Researcher: The target is a NUDIX domain-containing protein from Paracholeplasma.

Target sequence: MRALFCPHCGTRLTEKRIGDEGLVPYCDSCKKPIFESSSVCILTMVINELNEVALLKQNYVSKDFYVFVAGYYKPGESAEDTVKREVFEEIGQTVNELKFIKSEYHERLDTLFLLYVSKVIKEPFVLSFEVDDAFWVKLPLDESLLNQKGVALMLYKAYLSYDETR

Starting minibinder: QNRRRKERLIREAERIQKVAPKYYRRMHRIKQKGILVLAELGDDDDSKEVEKKIEERYRRPNEKYEQLGERLEEVEEQLEEDDD

Modeller: All structures and outcomes here are computed rather than measured, with each change's effect inferred from a predicted complex.

Researcher: Is binding lost with P21Y, Y24H, M27E and D43N?

Modeller: Yes, predicted binding declines, so the starting design remains the incumbent. In the binder's first helix, P21 rests against target P7 and G10, Y24 against M1, A3 and P7, and M27 against M1. Binder loop residue D43 meets target R108. The variant cannot be placed reliably, so its contacts are unknown. More polar side chains at 24 and 27 may suit that greasy patch poorly.

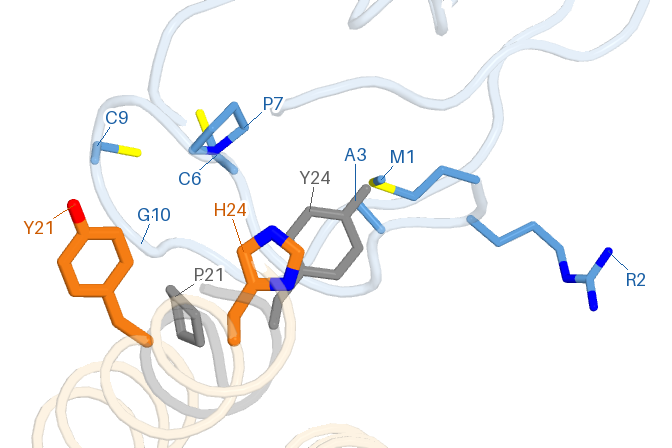
P21Y and Y24H near target M1, A3, P7 and G10, with old side chains gray, new ones orange and target residues blue. Each close-up shows one of several predicted models, with close polar atoms joined by dashes; the description keeps to bonds found in a majority of the models.

Researcher: Would L36M, L41S, E51F and Y58I make the binder better?

Modeller: Probably not; it looks unchanged, and the incumbent stays. In the first helix, M36 keeps target A70 but loses C41 and G71, while S41 gives up a backbone hydrogen bond to target N147. In the second, F51 forfeits the salt bridge to target R108, and I58 leaves target M1. A new salt bridge from binder K33 to target E130 may compensate, or the lost contacts may matter little.

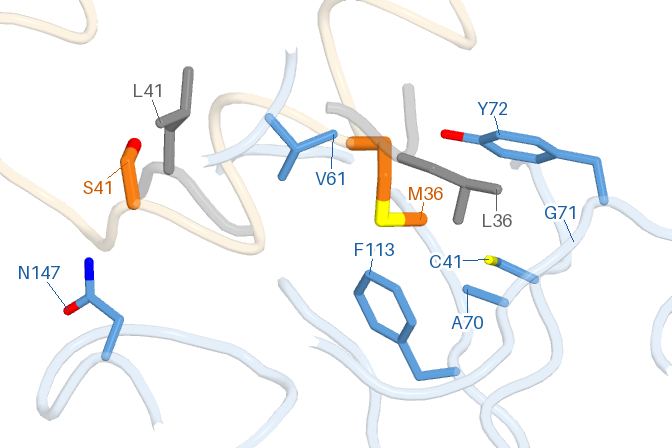
L36M and L41S with target C41, A70, G71 and N147.

Researcher: Do G42P and Y65F hurt binding?

Modeller: Yes, they are predicted to hurt, leaving no dependable arrangement, and both are dropped. Binder loop residue G42 hydrogen-bonds through its backbone to target R108, and proline would restrict that backbone. Y65, in the second helix, lies against target L4 and F5 and hydrogen-bonds to their backbone, which phenylalanine's side chain cannot do. Either loss could be responsible.

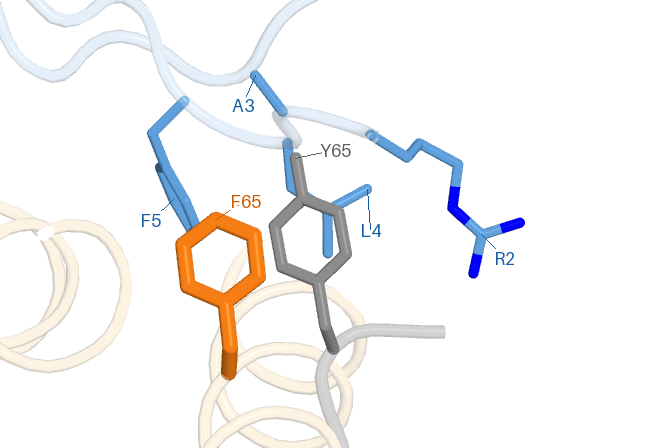
Y65F beside target L4 and F5.

Researcher: Do I16E, Q17N, Y58S and E66Q reduce affinity for the target?

Modeller: Yes, predicted affinity falls sharply, and the incumbent stands. In the first helix, I16 touches target F5 and Q17 touches G10 and T11. In the second, Y58 meets target M1 and E66 only grazes L4. The variant's position is uncertain, but putting a charge against the phenyl ring of F5 is a plausible cost.

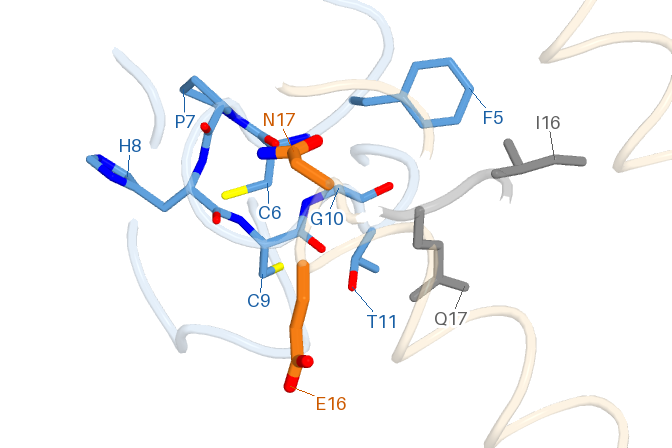
Q17N and I16E laid onto the earlier design's pose, near target F5, G10 and T11.

Researcher: Classify the variant with L36W, V37A, E40I and L41V as affinity-enhancing, affinity-reducing or neutral.

Modeller: Affinity-reducing in the prediction, so it is set aside. Near the end of the first helix, L36 sits against target C41, A70 and G71, V37 against Y60, and E40 against V61, V67 and V151. E40 also hydrogen-bonds to the backbone of target A152, and the backbones of E40 and L41 bond to target N147. No trustworthy complex emerges. Tryptophan may be too bulky, and isoleucine lacks glutamate's hydrogen-bonding tip.

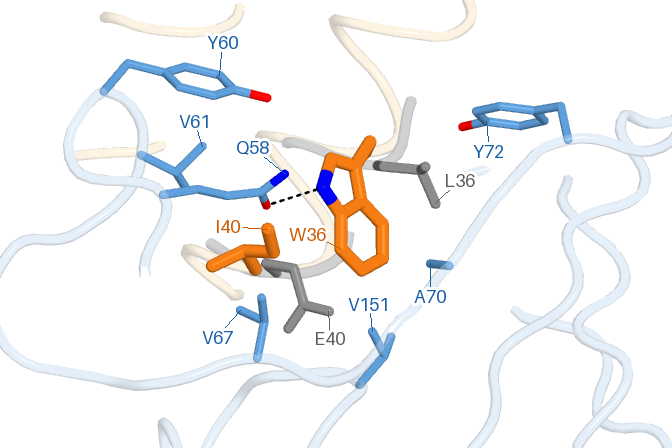
L36W and E40I among target V61, V67, A70 and V151.

Researcher: Is binding lost with Y58F and Y65F?

Modeller: Yes, modelled binding declines, with no settled placement, and neither is kept. Both second-helix tyrosines lose a hydroxyl. Y58 simply leans on target M1, whereas Y65 hydrogen-bonds to the backbone of target L4 and F5, making Y65F the likelier culprit.

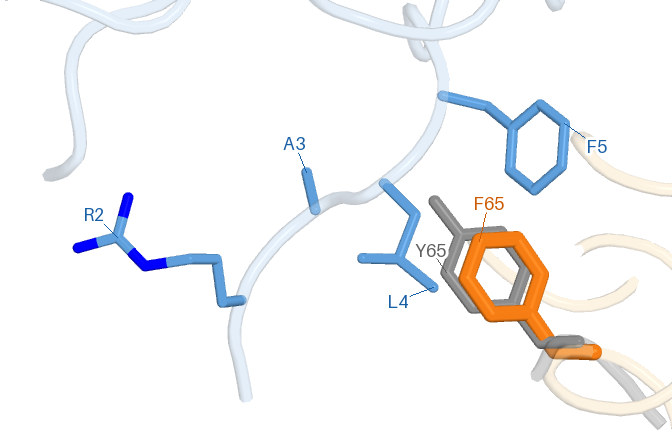
Y65F laid onto the earlier design's pose, beside target L4 and F5.

Researcher: Would Q32E and Y65F make the binder better?

Modeller: Probably not; it looks worse, and the incumbent holds. Q32E adds negative charge where the first helix meets target Y72, and the new contacts cannot be read with confidence. Y65F has now accompanied different partners in three setbacks. That suggests its hydroxyl matters, although it is never tested alone.

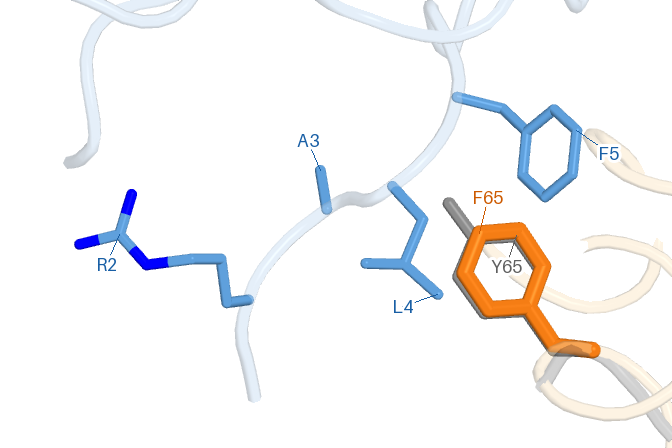
Y65F overlaid on the earlier design's pose, with target A3, L4 and F5.

Researcher: Do L36Q, E40M, L72I and E73Y hurt binding?

Modeller: Yes, they are expected to hurt, and none is adopted. In the first helix, glutamine brings a polar group toward target C41 and A70, and methionine removes the carboxylate of E40. In the second, L72 touches target F5 and R12, and E73 touches R12, where tyrosine offers no negative charge. Without a reliable complex, these possible costs cannot be separated.

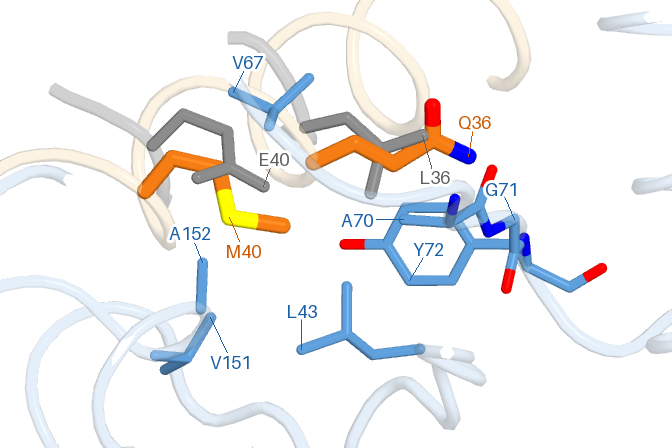
E40M and L36Q near target V67, A70, V151 and A152.

Researcher: Do Q32R and L72H reduce affinity?

Modeller: No, they raise predicted affinity, and this design becomes the incumbent. In the first helix, R32 still lies along target Y72 and adds a hydrogen bond to it through its own backbone. In the second, H72 retains leucine's contacts with target F5 and R12 and hydrogen-bonds to R12. Histidine's polar ring plausibly suits a spot between an aromatic and a charged residue. The backbone of binder G69 also bonds to R12, while binder E76 loses its salt bridge there.

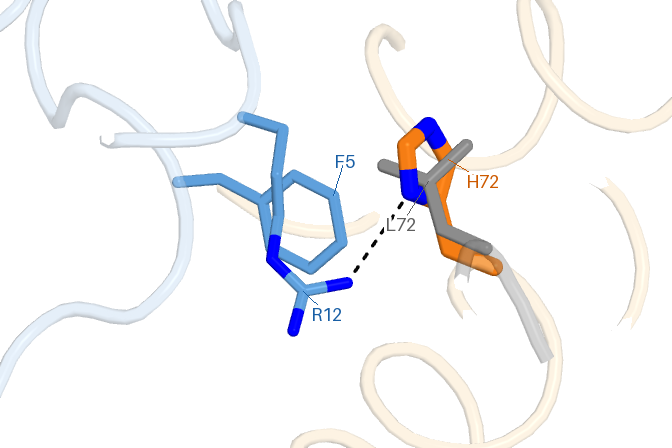
L72H beside target F5 and R12.

Researcher: How would you classify R32Y, E40R, D44E and Y65H?

Modeller: As affinity-reducing in the prediction, so the incumbent remains. Binder Y32 keeps the contacts with target Y72 and adds S39. R40 gains hydrogen bonds to target Q58 and the F68 backbone but leaves V151. In the loop, E44 loses aspartate's faint contact with target K149. H65 touches target A3 and L4 but no longer bonds to the backbone of L4 and F5, and binder H72 loses its bond to target R12. The new hydrogen bonds apparently fail to repay those losses.

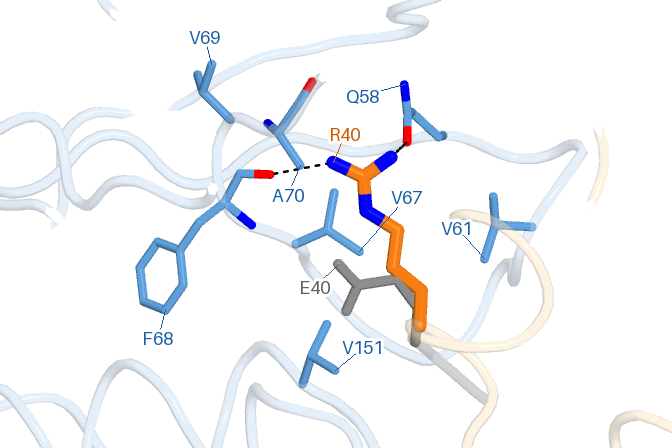
E40R among target Q58, V61, V67, F68 and V151.

Researcher: Is binding lost with A39Y and H72Y?

Modeller: Yes, predicted binding declines steeply, no credible placement survives, and both are discarded. A39, late in the first helix, nestles against target F113 and V151, sharing a backbone-to-backbone hydrogen bond with V151. Such a close approach probably leaves no room for tyrosine. The larger ring at binder position 72 could also disturb the fit with target F5 and R12.

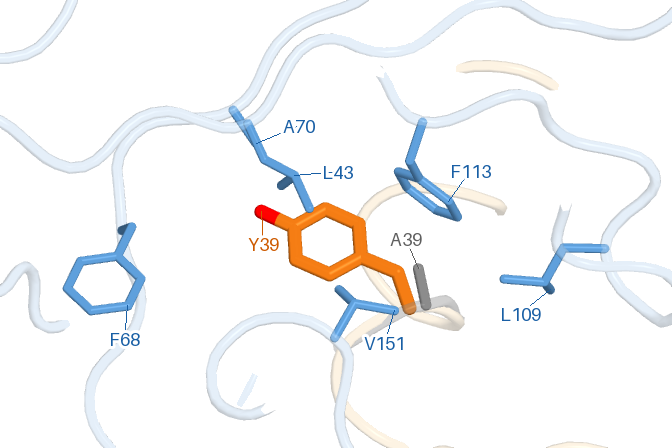
A39Y near target L109, F113 and V151.

Researcher: Would G69A and E73D make the binder better?

Modeller: Probably, yes, and this becomes the incumbent. Both sit in the second helix. A69 trades glycine's backbone bond to target R12 for nonpolar contact with L4 and F5, and alanine generally stabilizes helices too. E73 only brushes R12, whereas the shorter D73 forms a salt bridge with it, though binder H72 loses its hydrogen bond there. Either replacement, or both, may supply the gain.

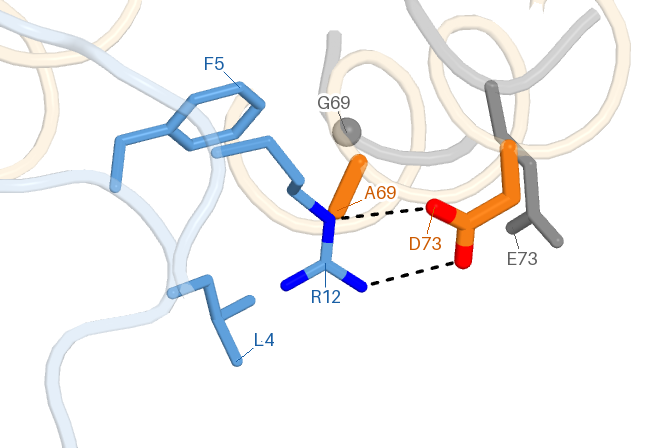
G69A and E73D with target L4, F5 and R12.

Researcher: Do M27R and E66N hurt binding?

Modeller: Yes, they hurt modelled binding and are not kept. In the first helix, R27 still meets target M1 and adds a hydrogen bond to the R2 backbone, but binder Y24 loses M1. In the second, N66 skims target L4 just as glutamate does. Charge beside M1 may be unwelcome, as with M27E, but the contacts do not clearly explain the decline.

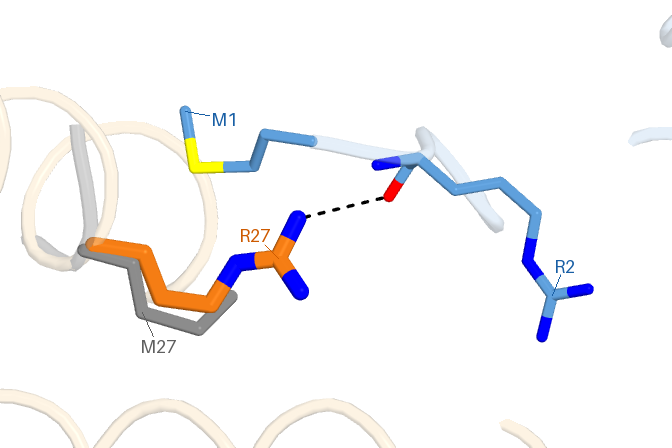
M27R beside target M1 and R2.

Researcher: Do P21L, Y24W, Y58F and E80D reduce affinity?

Modeller: No, computed affinity rises, and all four enter the incumbent. In the first helix, L21 meets target P7 where proline met G10, and removing proline may steady the helix. W24 spreads its larger ring across target M1, A3 and P7 and also reaches R2, though binder M27 slips off M1. In the second helix, F58 keeps target M1, and position 80 stays outside the interface. Better nonpolar coverage is a reasonable explanation. Y58F being tolerated here also strengthens the suspicion of Y65F.

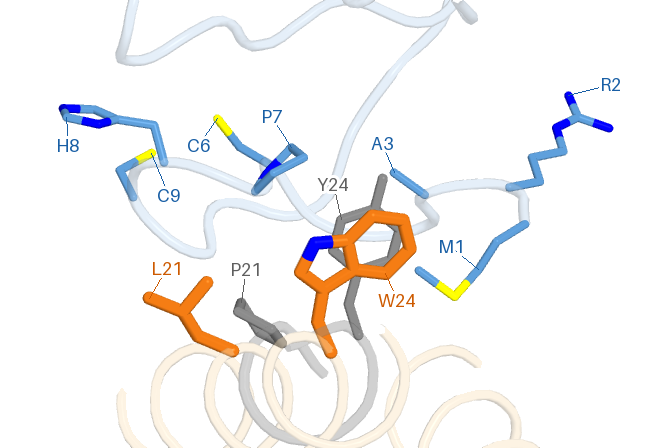
Y24W and P21L near target M1, R2, A3 and P7.

Researcher: How would you classify H28V and I35T?

Modeller: As affinity-enhancing in the prediction, giving a new incumbent. Both are in the first helix. V28 offers a nonpolar surface to target M1, which histidine also touches. The smaller T35 keeps target L109 but releases Y72 and T111. Elsewhere, binder M27 regains target M1, V37 reaches V61, and E40 recovers its bond to the A152 backbone, while L36 leaves C41 and A70 and L38 loses a backbone bond to R108. The helix may settle differently, but this mixed exchange gives no clear cause.

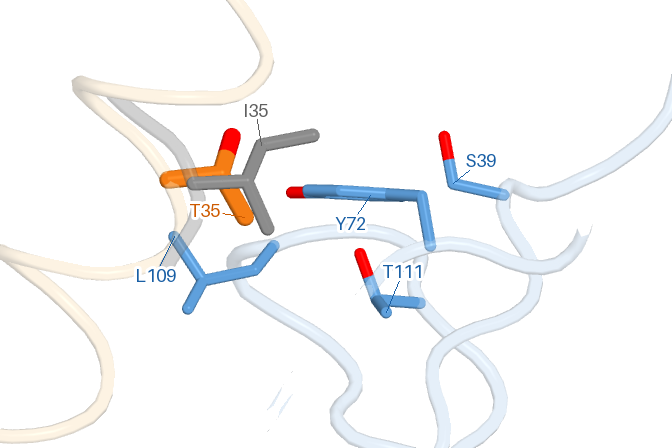
I35T near target Y72, L109 and T111.

Researcher: Is binding lost with R29A and D45E?

Modeller: No, predicted binding is preserved, and the incumbent stays. Neither position 29 in the first helix nor 45 in the second makes lasting contact with the target, before or after. Binder E40 loses its hydrogen bonds to target N147 and A152 without evident cost, so those bonds alone may not be decisive.

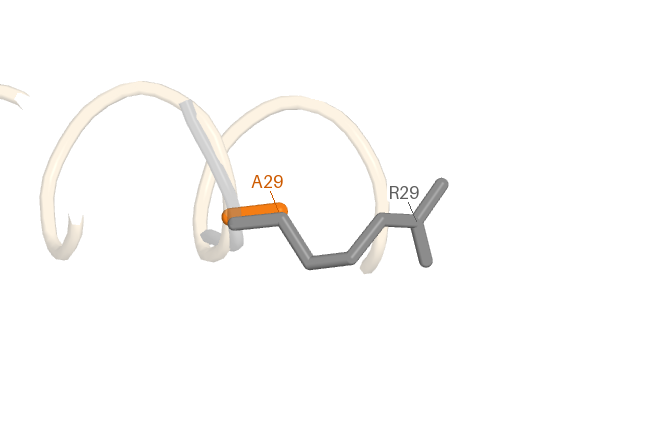
R29A, with no target residue close enough to be drawn.

Researcher: Which design is best overall?

Modeller: The one carrying P21L, Y24W, H28V, Q32R, I35T, Y58F, G69A, L72H, E73D and E80D. It is predicted to bind far better than the start, with a confidently modelled interface.

Final sequence: QNRRRKERLIREAERIQKVALKYWRRMVRIKRKGTLVLAELGDDDDSKEVEKKIEERFRRPNEKYEQLAERHDEVEEQLDEDDD

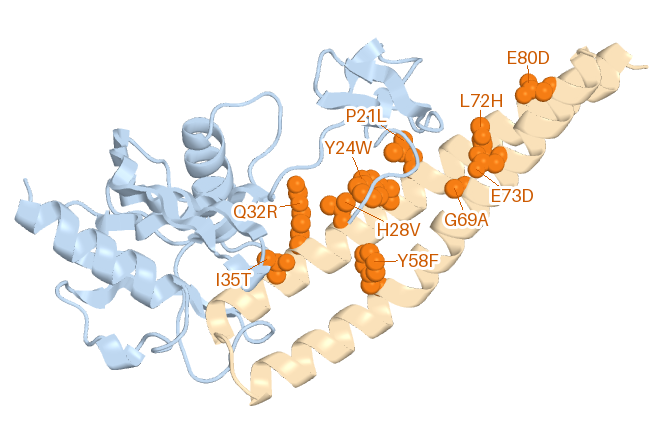
The whole final complex, with the target pale blue, the binder pale orange and side chains that differ from the start as orange spheres.

Researcher: What does this target want from a binder?

Modeller: The predictions favor nonpolar cover over the target's N-terminal stretch, from M1 to P7, supplied by binder I16, A20, L21, W24, M27, V28, F58 and A69. They favor tyrosine at binder position 65, bonding to the backbone of target L4 and F5, with H72 and an acidic D73 facing target R12. Further along the first helix, they favor R32 beside target Y72, T35 against L109, leucine or methionine at 36, a small A39 against V151, and glutamate at 40 among V61, V67 and V151.

They disfavor designs with charge at binder positions 16 or 27, large rings at 36 or 39, proline at 42, or replacements of E40 or Y65. Because every replacement comes with others, each preference is an inference, best supported at position 65.